Antibody Fv design against a BrnT family toxin

The target is a BrnT family toxin from Alphaproteobacteria, possibly a single domain of it. Its site spans helices, strands and loops, mixing hydrophobic patches with charged side chains.

Target sequence: MEFEWDENKRLANIAKHGIDFRIAITVFLAPAALRRSDRNEERWITIGPVRHRLVAVVWTPRGEAKRIISARPARPDEREDYARHVGGHPVG

Starting Fv: VH: QVQLVQSGAEVKKPGASVKVSCKASGYTSPFSGIHWVRQAPGQGLEWMGRIYSNLRYIKYAPRLQDRVTMTRDTSTSTVYMELSSLRSEDTAVYYCARDEVPLSGMEYWGQGTTVTVSS VL: DVVMTQSPLSLPVTLGQPASISCKSSQSRFKEVLELLLNWFQQRPGQSPRRLIYEGSNRASGVPDRFSGSGSGTDFTLKISRVEAEDVGVYYCMQAFLQPLTFGQGTRLEIK

Modelled complex:
Amino acid sequence: MEFEWDENKRLANIAKHGIDFRIAITVFLAPAALRRSDRNEERWITIGPVRHRLVAVVWTPRGEAKRIISARPARPDEREDYARHVGGHPVG
Amino acid sequence: QVQLVQSGAEVKKPGASVKVSCKASGYTSPFSGIHWVRQAPGQGLEWMGRIYSNLRYIKYAPRLQDRVTMTRDTSTSTVYMELSSLRSEDTAVYYCARDEVPLSGMEYWGQGTTVTVSS
Amino acid sequence: DVVMTQSPLSLPVTLGQPASISCKSSQSRFKEVLELLLNWFQQRPGQSPRRLIYEGSNRASGVPDRFSGSGSGTDFTLKISRVEAEDVGVYYCMQAFLQPLTFGQGTRLEIK
Repeated sequence: MEFEWDENKRLANIAKHGIDFRIAITVFLAPAALRRSDRNEERWITIGPVRHRLVAVVWTPRGEAKRIISARPARPDEREDYARHVGGHPVG
Repeated sequence: QVQLVQSGAEVKKPGASVKVSCKASGYTSPFSGIHWVRQAPGQGLEWMGRIYSNLRYIKYAPRLQDRVTMTRDTSTSTVYMELSSLRSEDTAVYYCARDEVPLSGMEYWGQGTTVTVSS
Repeated sequence: DVVMTQSPLSLPVTLGQPASISCKSSQSRFKEVLELLLNWFQQRPGQSPRRLIYEGSNRASGVPDRFSGSGSGTDFTLKISRVEAEDVGVYYCMQAFLQPLTFGQGTRLEIK
């Protein structure tokens, strides 16, 4: 698996959400829900656990790599998507 | 405090199956995973697979996927590992180990269950 | 599969002296993730493994401060600053990044 991102966006995301893209990519190593969210380009939201909370990671494919756009706490509807897709109990 | 208590030692003949239980007490996260790891006499540790406590996802090690089945009983906080078509090479101590959240690195371990496969 | 290679495999140490155990990963990419998902375990004679170090360098609860983990990229080290008799056992590194999860071969620490 390959990942890339804009470094300034990584730093801004830490400041805004307390989530580093370098750790957010672990969302792809565990069960997750997937939502399409593109407008003019193919864009996805992966919802899954990062450490101890549910995180929504927004990304776009770039060849074999995933370009990370943002990582933030999952919204209530995204938490429901997660629970539905993976069959588990909702997380707090 | 989290404790993982496993079922007792088993002696089996080649070709039989064994089912080992692992009961968790204490707090369990919705993302808690139970790993199974075995250790043959004098050997290192081999990961067998993982089942989540509340998720329907299971992953087996490719070498064992045709013979291992992991199940759970959420009402008793117990997970099970069943290994079929036993061979003498399956003689080992079988451990369960728990992640608090995915990828947290097997924070708690059961006491181990000795399985002996002998002709 | 990711291969974790430990050295030395046998480590005789004099009481009170330092000990160092190396662990190298065959996975050369995503080094920041590997650093965060690298763990060390101790298995004393006749006991279950117990986690010593998680996320590369954090000591697990109840682990003495004479144990420390470090490393970057693919190379990781467990150090014991002053070996005590209770430290006898086998030490394993483990990567939790890619499945199947894999352990190093183990390093047997013994008192000379």

Every structure and outcome here is predicted by a model, and none has been checked by experiment. Binder residues carry H: for the heavy chain or L: for the light chain, and target residues have no prefix. Numbering is sequential along each chain.

At the start, H:F31 rests on P49, L54 and Y82, while H:Y52 and H:Y57 meet P31. CDR-H3 covers T26, L29, A30, P49, R51 and H52. CDR-L1 lies across M1 to F3 and the helical R22, I23 and I25, and L:E55 pairs with R51. Each mutant is compared with the parent sequence, meaning the best design so far.

What H:R56->Q with L:R29->W does to predicted binding is leave it about as is. The glutamine packs against H89, where arginine only brushed R84 to G87. The tryptophan trades a salt bridge with E2 for packing on M1 and a hydrogen bond to its backbone. Gains and losses may cancel, and the parent sequence stays.

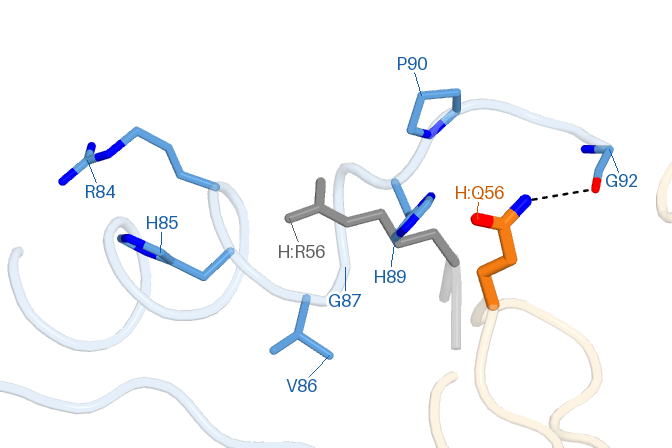
H:R56->Q near R84 to G87, H89, P90 and G92, with the old side chain gray, the new one orange and target residues blue. Here and below, any dashes link polar atoms that lie close in one sampled model; the text counts only contacts that most of the models share.

As long as H:P30->A and L:L37->D are included, the binder is predicted to underperform the parent sequence. The proline grazed H89 and V91, and the leucine grazed T26 and L29. The mutant cannot be placed reliably and is dropped. A carboxylate beside hydrophobic L29 could be costly, as could loosening CDR-H1.

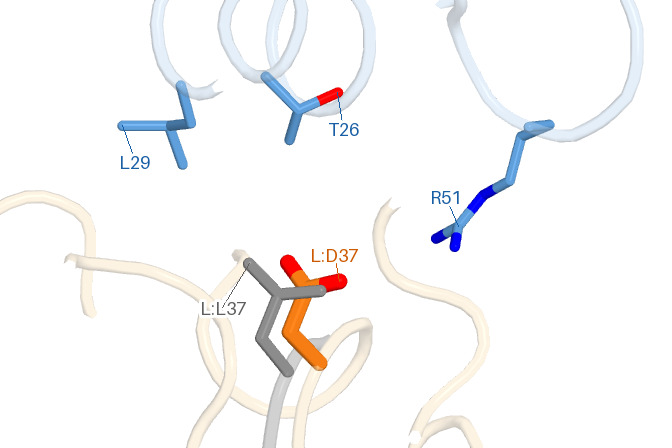
L:L37->D with T26, L29 and R51.

If L:F30->M and L:L36->F are tested together, they should come out ahead of the parent sequence. Methionine keeps E2 and F3 but releases M1. The new phenylalanine reaches R22 as well as I23, while L:E32 leaves R22. The broader ring plausibly covers this helix better, though neither mutation is isolated. Both carry forward.

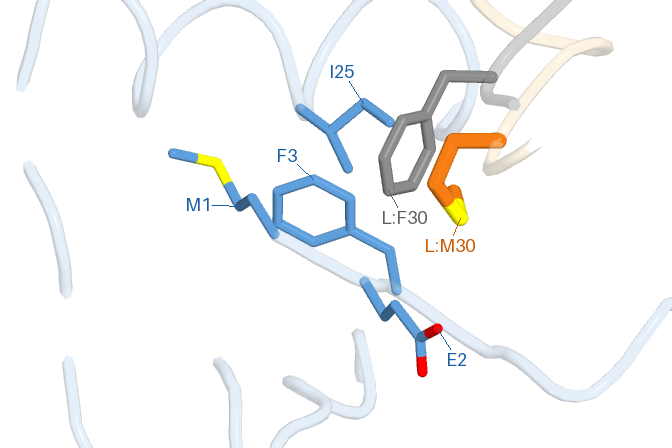
L:F30->M with M1, E2, F3 and I25.

The modelled effect of H:N54->Y with H:V101->D is to strengthen binding. Tyrosine lies against H89, whereas asparagine by now only skimmed G87. Aspartate touches R51 and H52 less than valine did, but its charge may suit that basic patch. H:F31 and H:E100 gain H52, and H:L103 gains R51, while H:Y57 loses V86 and H:P102 loses A30 and P49. This mutant becomes the parent sequence.

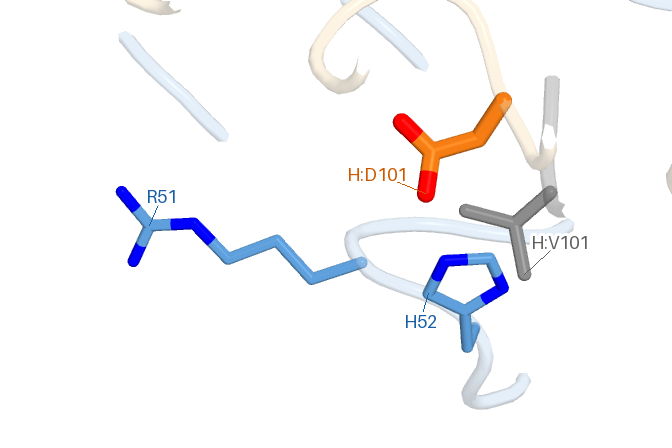
H:V101->D beside R51 and H52.

With L:E55->R and L:F97->M included, the binder is expected to fall far short of the parent sequence. The glutamate formed a salt bridge with R51, and the phenylalanine sat on L29. No dependable pose emerges, so repulsion from R51 and poorer cover of L29 are only inferences. Neither mutation is kept.

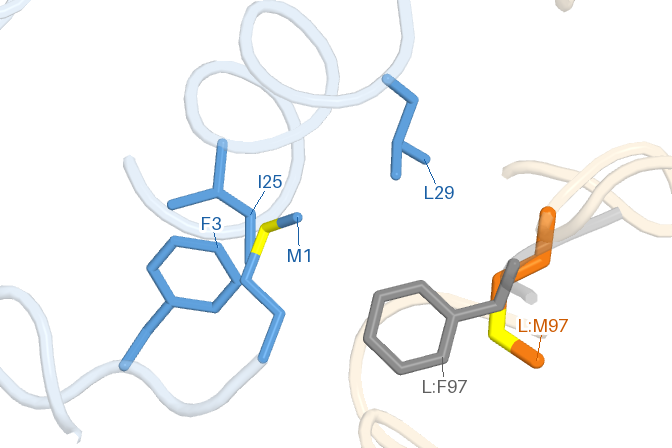
L:F97->M with M1, F3, I25 and L29.

If H:Y54->F, L:E35->R and L:E55->D are tested, they should finish far behind the parent sequence. The original residues met H89, brushed R22 and paired with R51, respectively. The mutant's placement is uncertain, and it is set aside. Aspartate may be too short to reach R51, and the new arginine may repel R22.

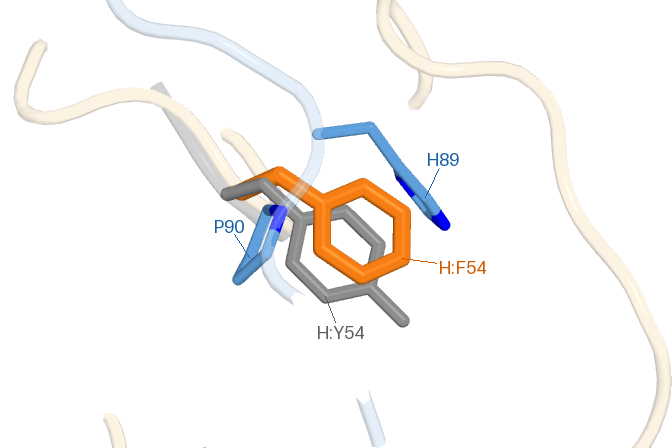
H:Y54->F, laid onto the earlier design's pose, near H89 and P90.

What H:E100->Y, H:P102->Y and L:F36->E do to predicted binding is weaken it greatly. H:Y100 loses the glutamate's hold on H52, H:Y102 only grazes L29 where proline packed, and L:E36 keeps I23 without R22. H:L55 gains Y82 and H:R56 gains G87, but H:F31 leaves Y82 and H:Y52 leaves P31. The bulkier CDR-H3 may unsettle neighbouring loops. The parent sequence stands.

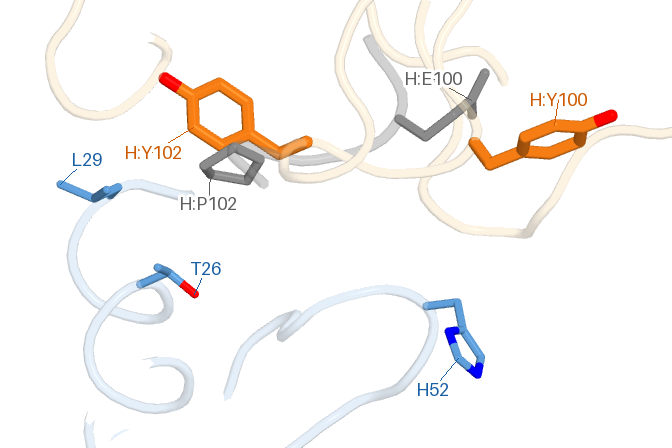
H:P102->Y and H:E100->Y with T26, L29 and H52.

As long as H:D101->S and L:F36->L are present, the binder is predicted to trail the parent sequence badly. Serine removes the charge near R51 and H52, and leucine removes the ring on R22 and I23. Either loss could matter, but there is no trustworthy pose to inspect. Both mutations are discarded.

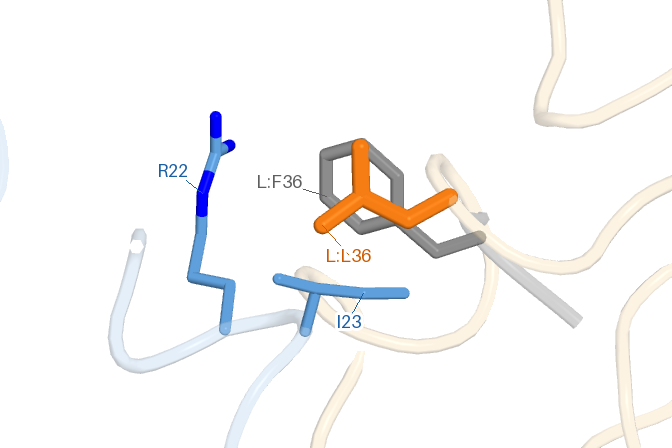
L:F36->L beside R22 and I23.

If L:R29->F and L:E55->S are tested, they should come out behind the parent sequence. The salt bridges to E2 and R51 disappear, and neither replacement finds a lasting contact. New packing of L:M30 on W5 and L:E32 on R22 apparently cannot compensate, so the charged residues stay.

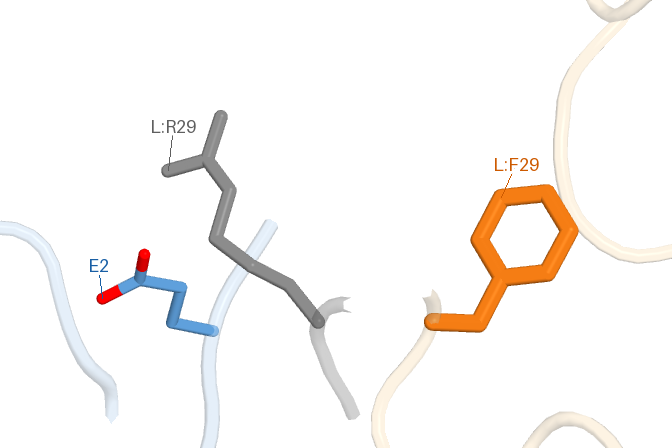
L:R29->F beside E2.

Together, H:P102->V, L:L98->Y and L:L101->P strengthen computed binding. Valine lightly touches T26 where proline packed against L29, and neither light-chain position steadily contacts the target before or after. Elsewhere, L:M30 gains W5, L:V33 gains R22, and L:F97 moves from L29 to I25. The mutated residues' contacts do not explain the gain, which may come from loop shape. All three enter the parent sequence.

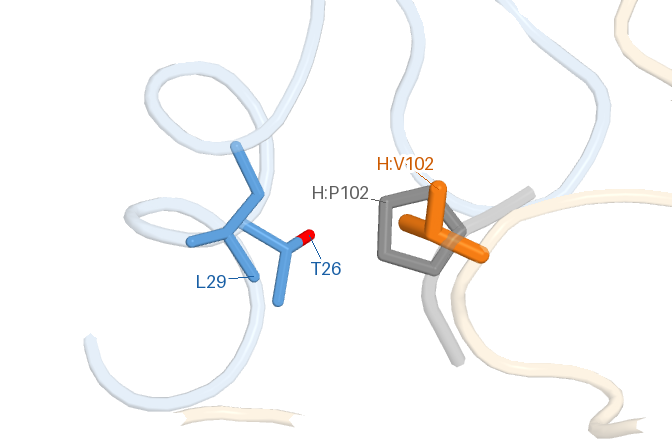
H:P102->V with T26 and L29.

With H:P30->I and H:Y57->F included, the binder is expected to track the parent sequence closely. Isoleucine just reaches Y82, where proline had no stable contact. Phenylalanine sits on P31 as tyrosine did, suggesting that the hydroxyl adds little. The mutations are not adopted.

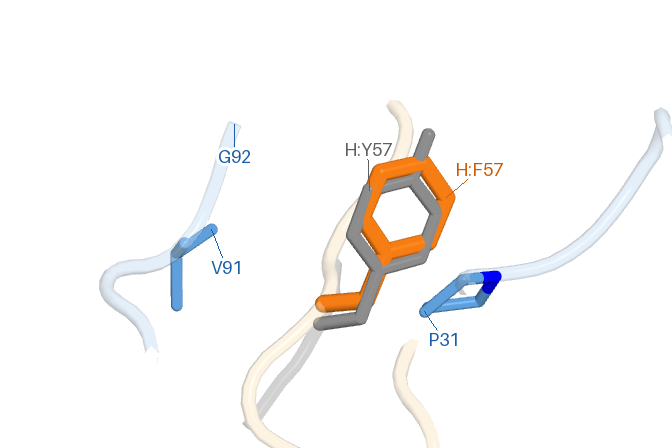
H:Y57->F with P31, V91 and G92.

If H:Y52->R and H:D101->Q are tested, they should land far behind the parent sequence. In the parent, the tyrosine rests on P31, and the aspartate now packs against R51 and H52 and hydrogen-bonds to H52. The mutant has no reliable pose and is rejected. Losing the ring, the negative charge or both could be responsible.

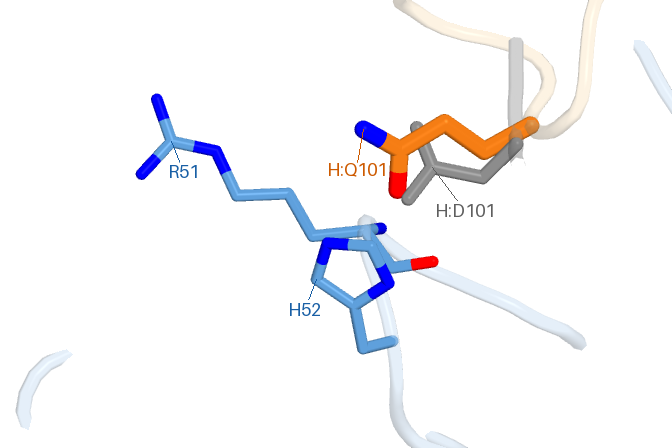
H:D101->Q beside R51 and H52.

What H:D101->Q with L:F36->L does to modelled binding is weaken it sharply. Both replacements keep their packing partners, with glutamine hydrogen-bonding to the H52 backbone. H:R56 loses H89, H:L103 loses R51 and L:E32 loses W5, while H:V102 gains P49 and both H:L103 and L:F97 gain L29. The local contacts hardly explain so large a drop, which may reflect lost charge or ring area. The parent sequence is retained.

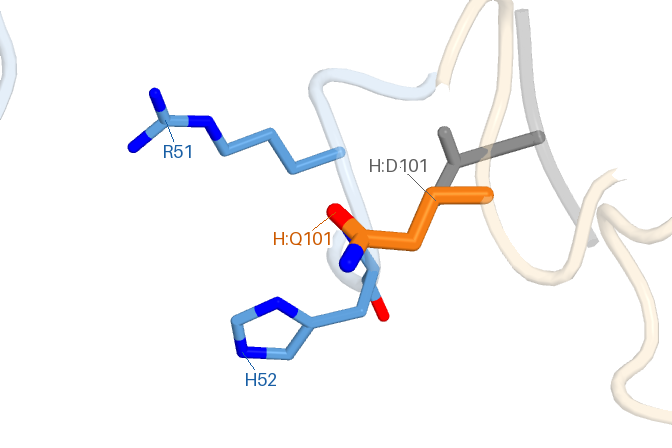
H:D101->Q with target residues R51 and H52.

As long as H:F31->V, L:M30->R and L:F97->I are included, the binder is predicted to underperform the parent sequence by a wide margin. In the parent, H:F31 spans P49, H52, L54 and Y82, L:M30 covers E2, F3 and W5, and L:F97 meets I25. The mutant settles into no convincing pose and is not kept. Two smaller, branched side chains and a charge beside the target's aromatic rings plausibly erode hydrophobic packing.

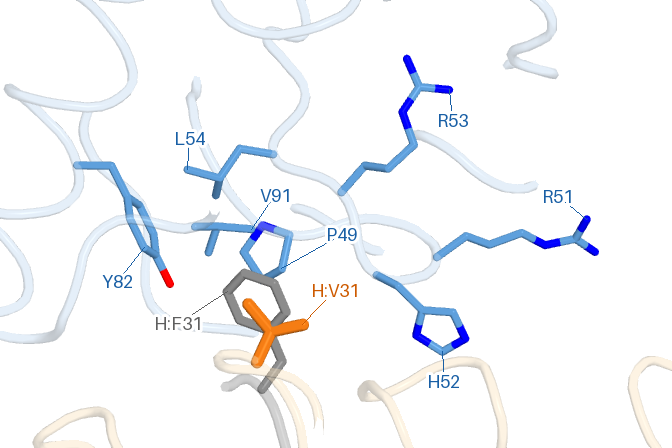
H:F31->V with P49, R51 to L54, Y82 and V91.

If H:L55->N and L:F36->D are tested, they should come out far behind the parent sequence. Leucine skims Y82 and V86 to G88, whereas asparagine skims only V86. Aspartate replaces packing on R22 and I23 with a salt bridge to R22. The pose shifts, adding contacts at V86, H52 and L29 and shedding others at H89, R51 and W5. The ion pair seems a poor exchange for hydrophobic surface, and the mutant is dropped.

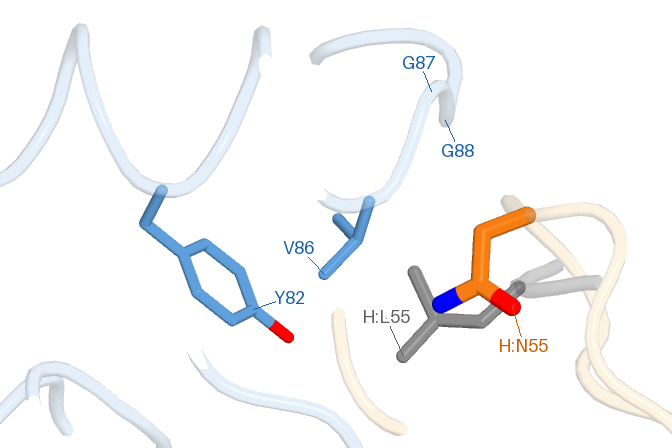
H:L55->N with Y82, V86, G87 and G88.

What H:Y52->L and H:D101->Q do to predicted binding is weaken it severely. Leucine still meets P31, and glutamine still packs against R51 and H52, but the hydrogen bond to H52 is gone. H:L103 exchanges T26 and R51 for L29, H:V102 gains P49, and H:R56 loses H89. The recurring drop with H:Q101 suggests that the carboxylate matters, although another mutation accompanies it each time. The parent sequence stays.

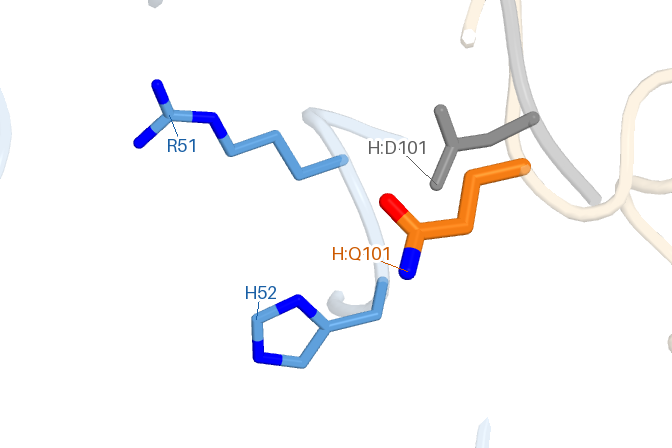
H:D101->Q next to R51 and H52.

As long as H:Y57->F and L:Y98->H are included, the binder is expected to keep pace with the parent sequence. Either ring at H:57 rests on P31, and neither side chain at L:98 holds onto the target. H:R56 leaves H89, L:E32 leaves W5 and L:L37 leaves T26 at no evident cost, so these contacts may be secondary. Neither mutation carries forward.

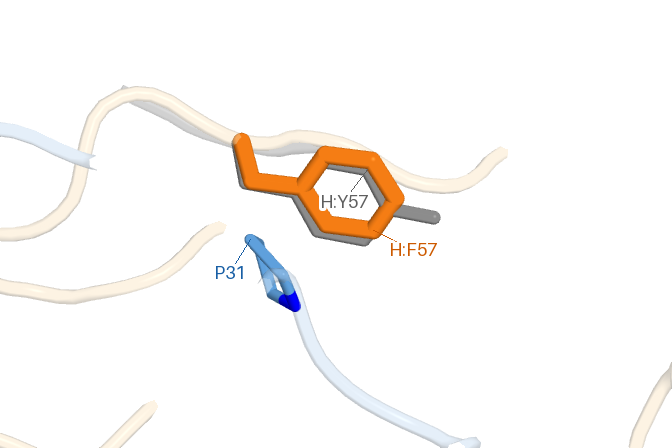
H:Y57->F beside P31.

If H:T28->S, H:Y57->F and L:A96->G are tested, they should come out about level with the parent sequence. Serine, like threonine, makes no lasting contact, phenylalanine keeps P31, and glycine grazes L29 as alanine does. L:L37 moves from T26 to L29, and H:R56 again releases H89. These small trims appear tolerated, but the parent sequence is unchanged.

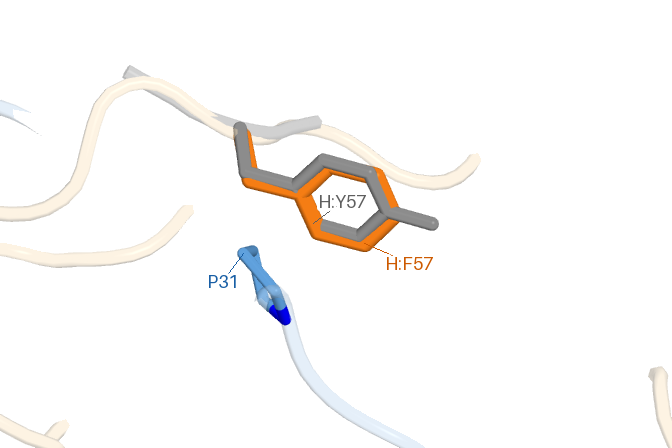
H:Y57->F with target residue P31.

The best design overall combines H:N54->Y, H:V101->D and H:P102->V with L:F30->M, L:L36->F, L:L98->Y and L:L101->P. It is predicted to bind far better than the starting Fv, with moderate confidence in the modelled interface.

Final Fv: VH: QVQLVQSGAEVKKPGASVKVSCKASGYTSPFSGIHWVRQAPGQGLEWMGRIYSYLRYIKYAPRLQDRVTMTRDTSTSTVYMELSSLRSEDTAVYYCARDEDVLSGMEYWGQGTTVTVSS VL: DVVMTQSPLSLPVTLGQPASISCKSSQSRMKEVLEFLLNWFQQRPGQSPRRLIYEGSNRASGVPDRFSGSGSGTDFTLKISRVEAEDVGVYYCMQAFYQPPTFGQGTRLEIK

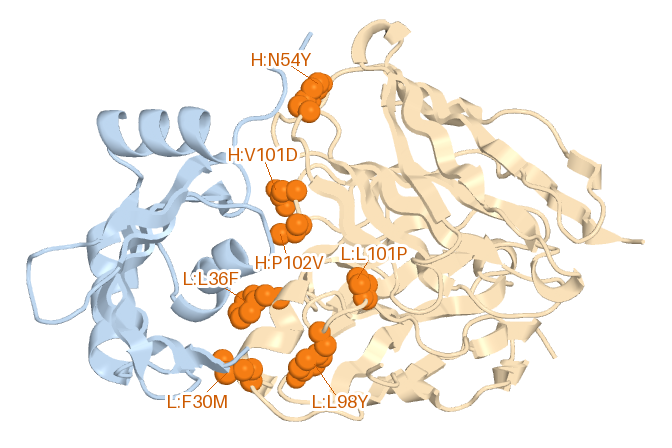
The final complex, with the target pale blue, the binder pale orange and side chains that differ from the start as orange spheres.

The predictions favor broad hydrophobic cover with a few well-placed charges, though every mutant carries several mutations and each single-position preference is an inference. The favored packing comes from aromatic rings at H:31 over P49, H52, L54 and Y82, at H:52 and H:57 on P31, at L:36 across R22 and I23, and at L:97 on I25. Tyrosine and phenylalanine appear interchangeable at H:57. Nonpolar L:M30, L:V33 and H:L103 extend the cover from the target's N-terminus along the helix to R51.

Around R51 and H52, the predictions favor acids, specifically aspartate at H:101 and glutamate at L:55. Arginine at L:29 complements E2, though a mutant with tryptophan there holds level. The predictions argue against neutralizing H:D101, against shortening L:E55 or reversing its charge, against putting acids at L:36 or L:37, against crowding CDR-H3 with tyrosines, and against giving up the interface rings at H:31, H:52, L:36 and L:97.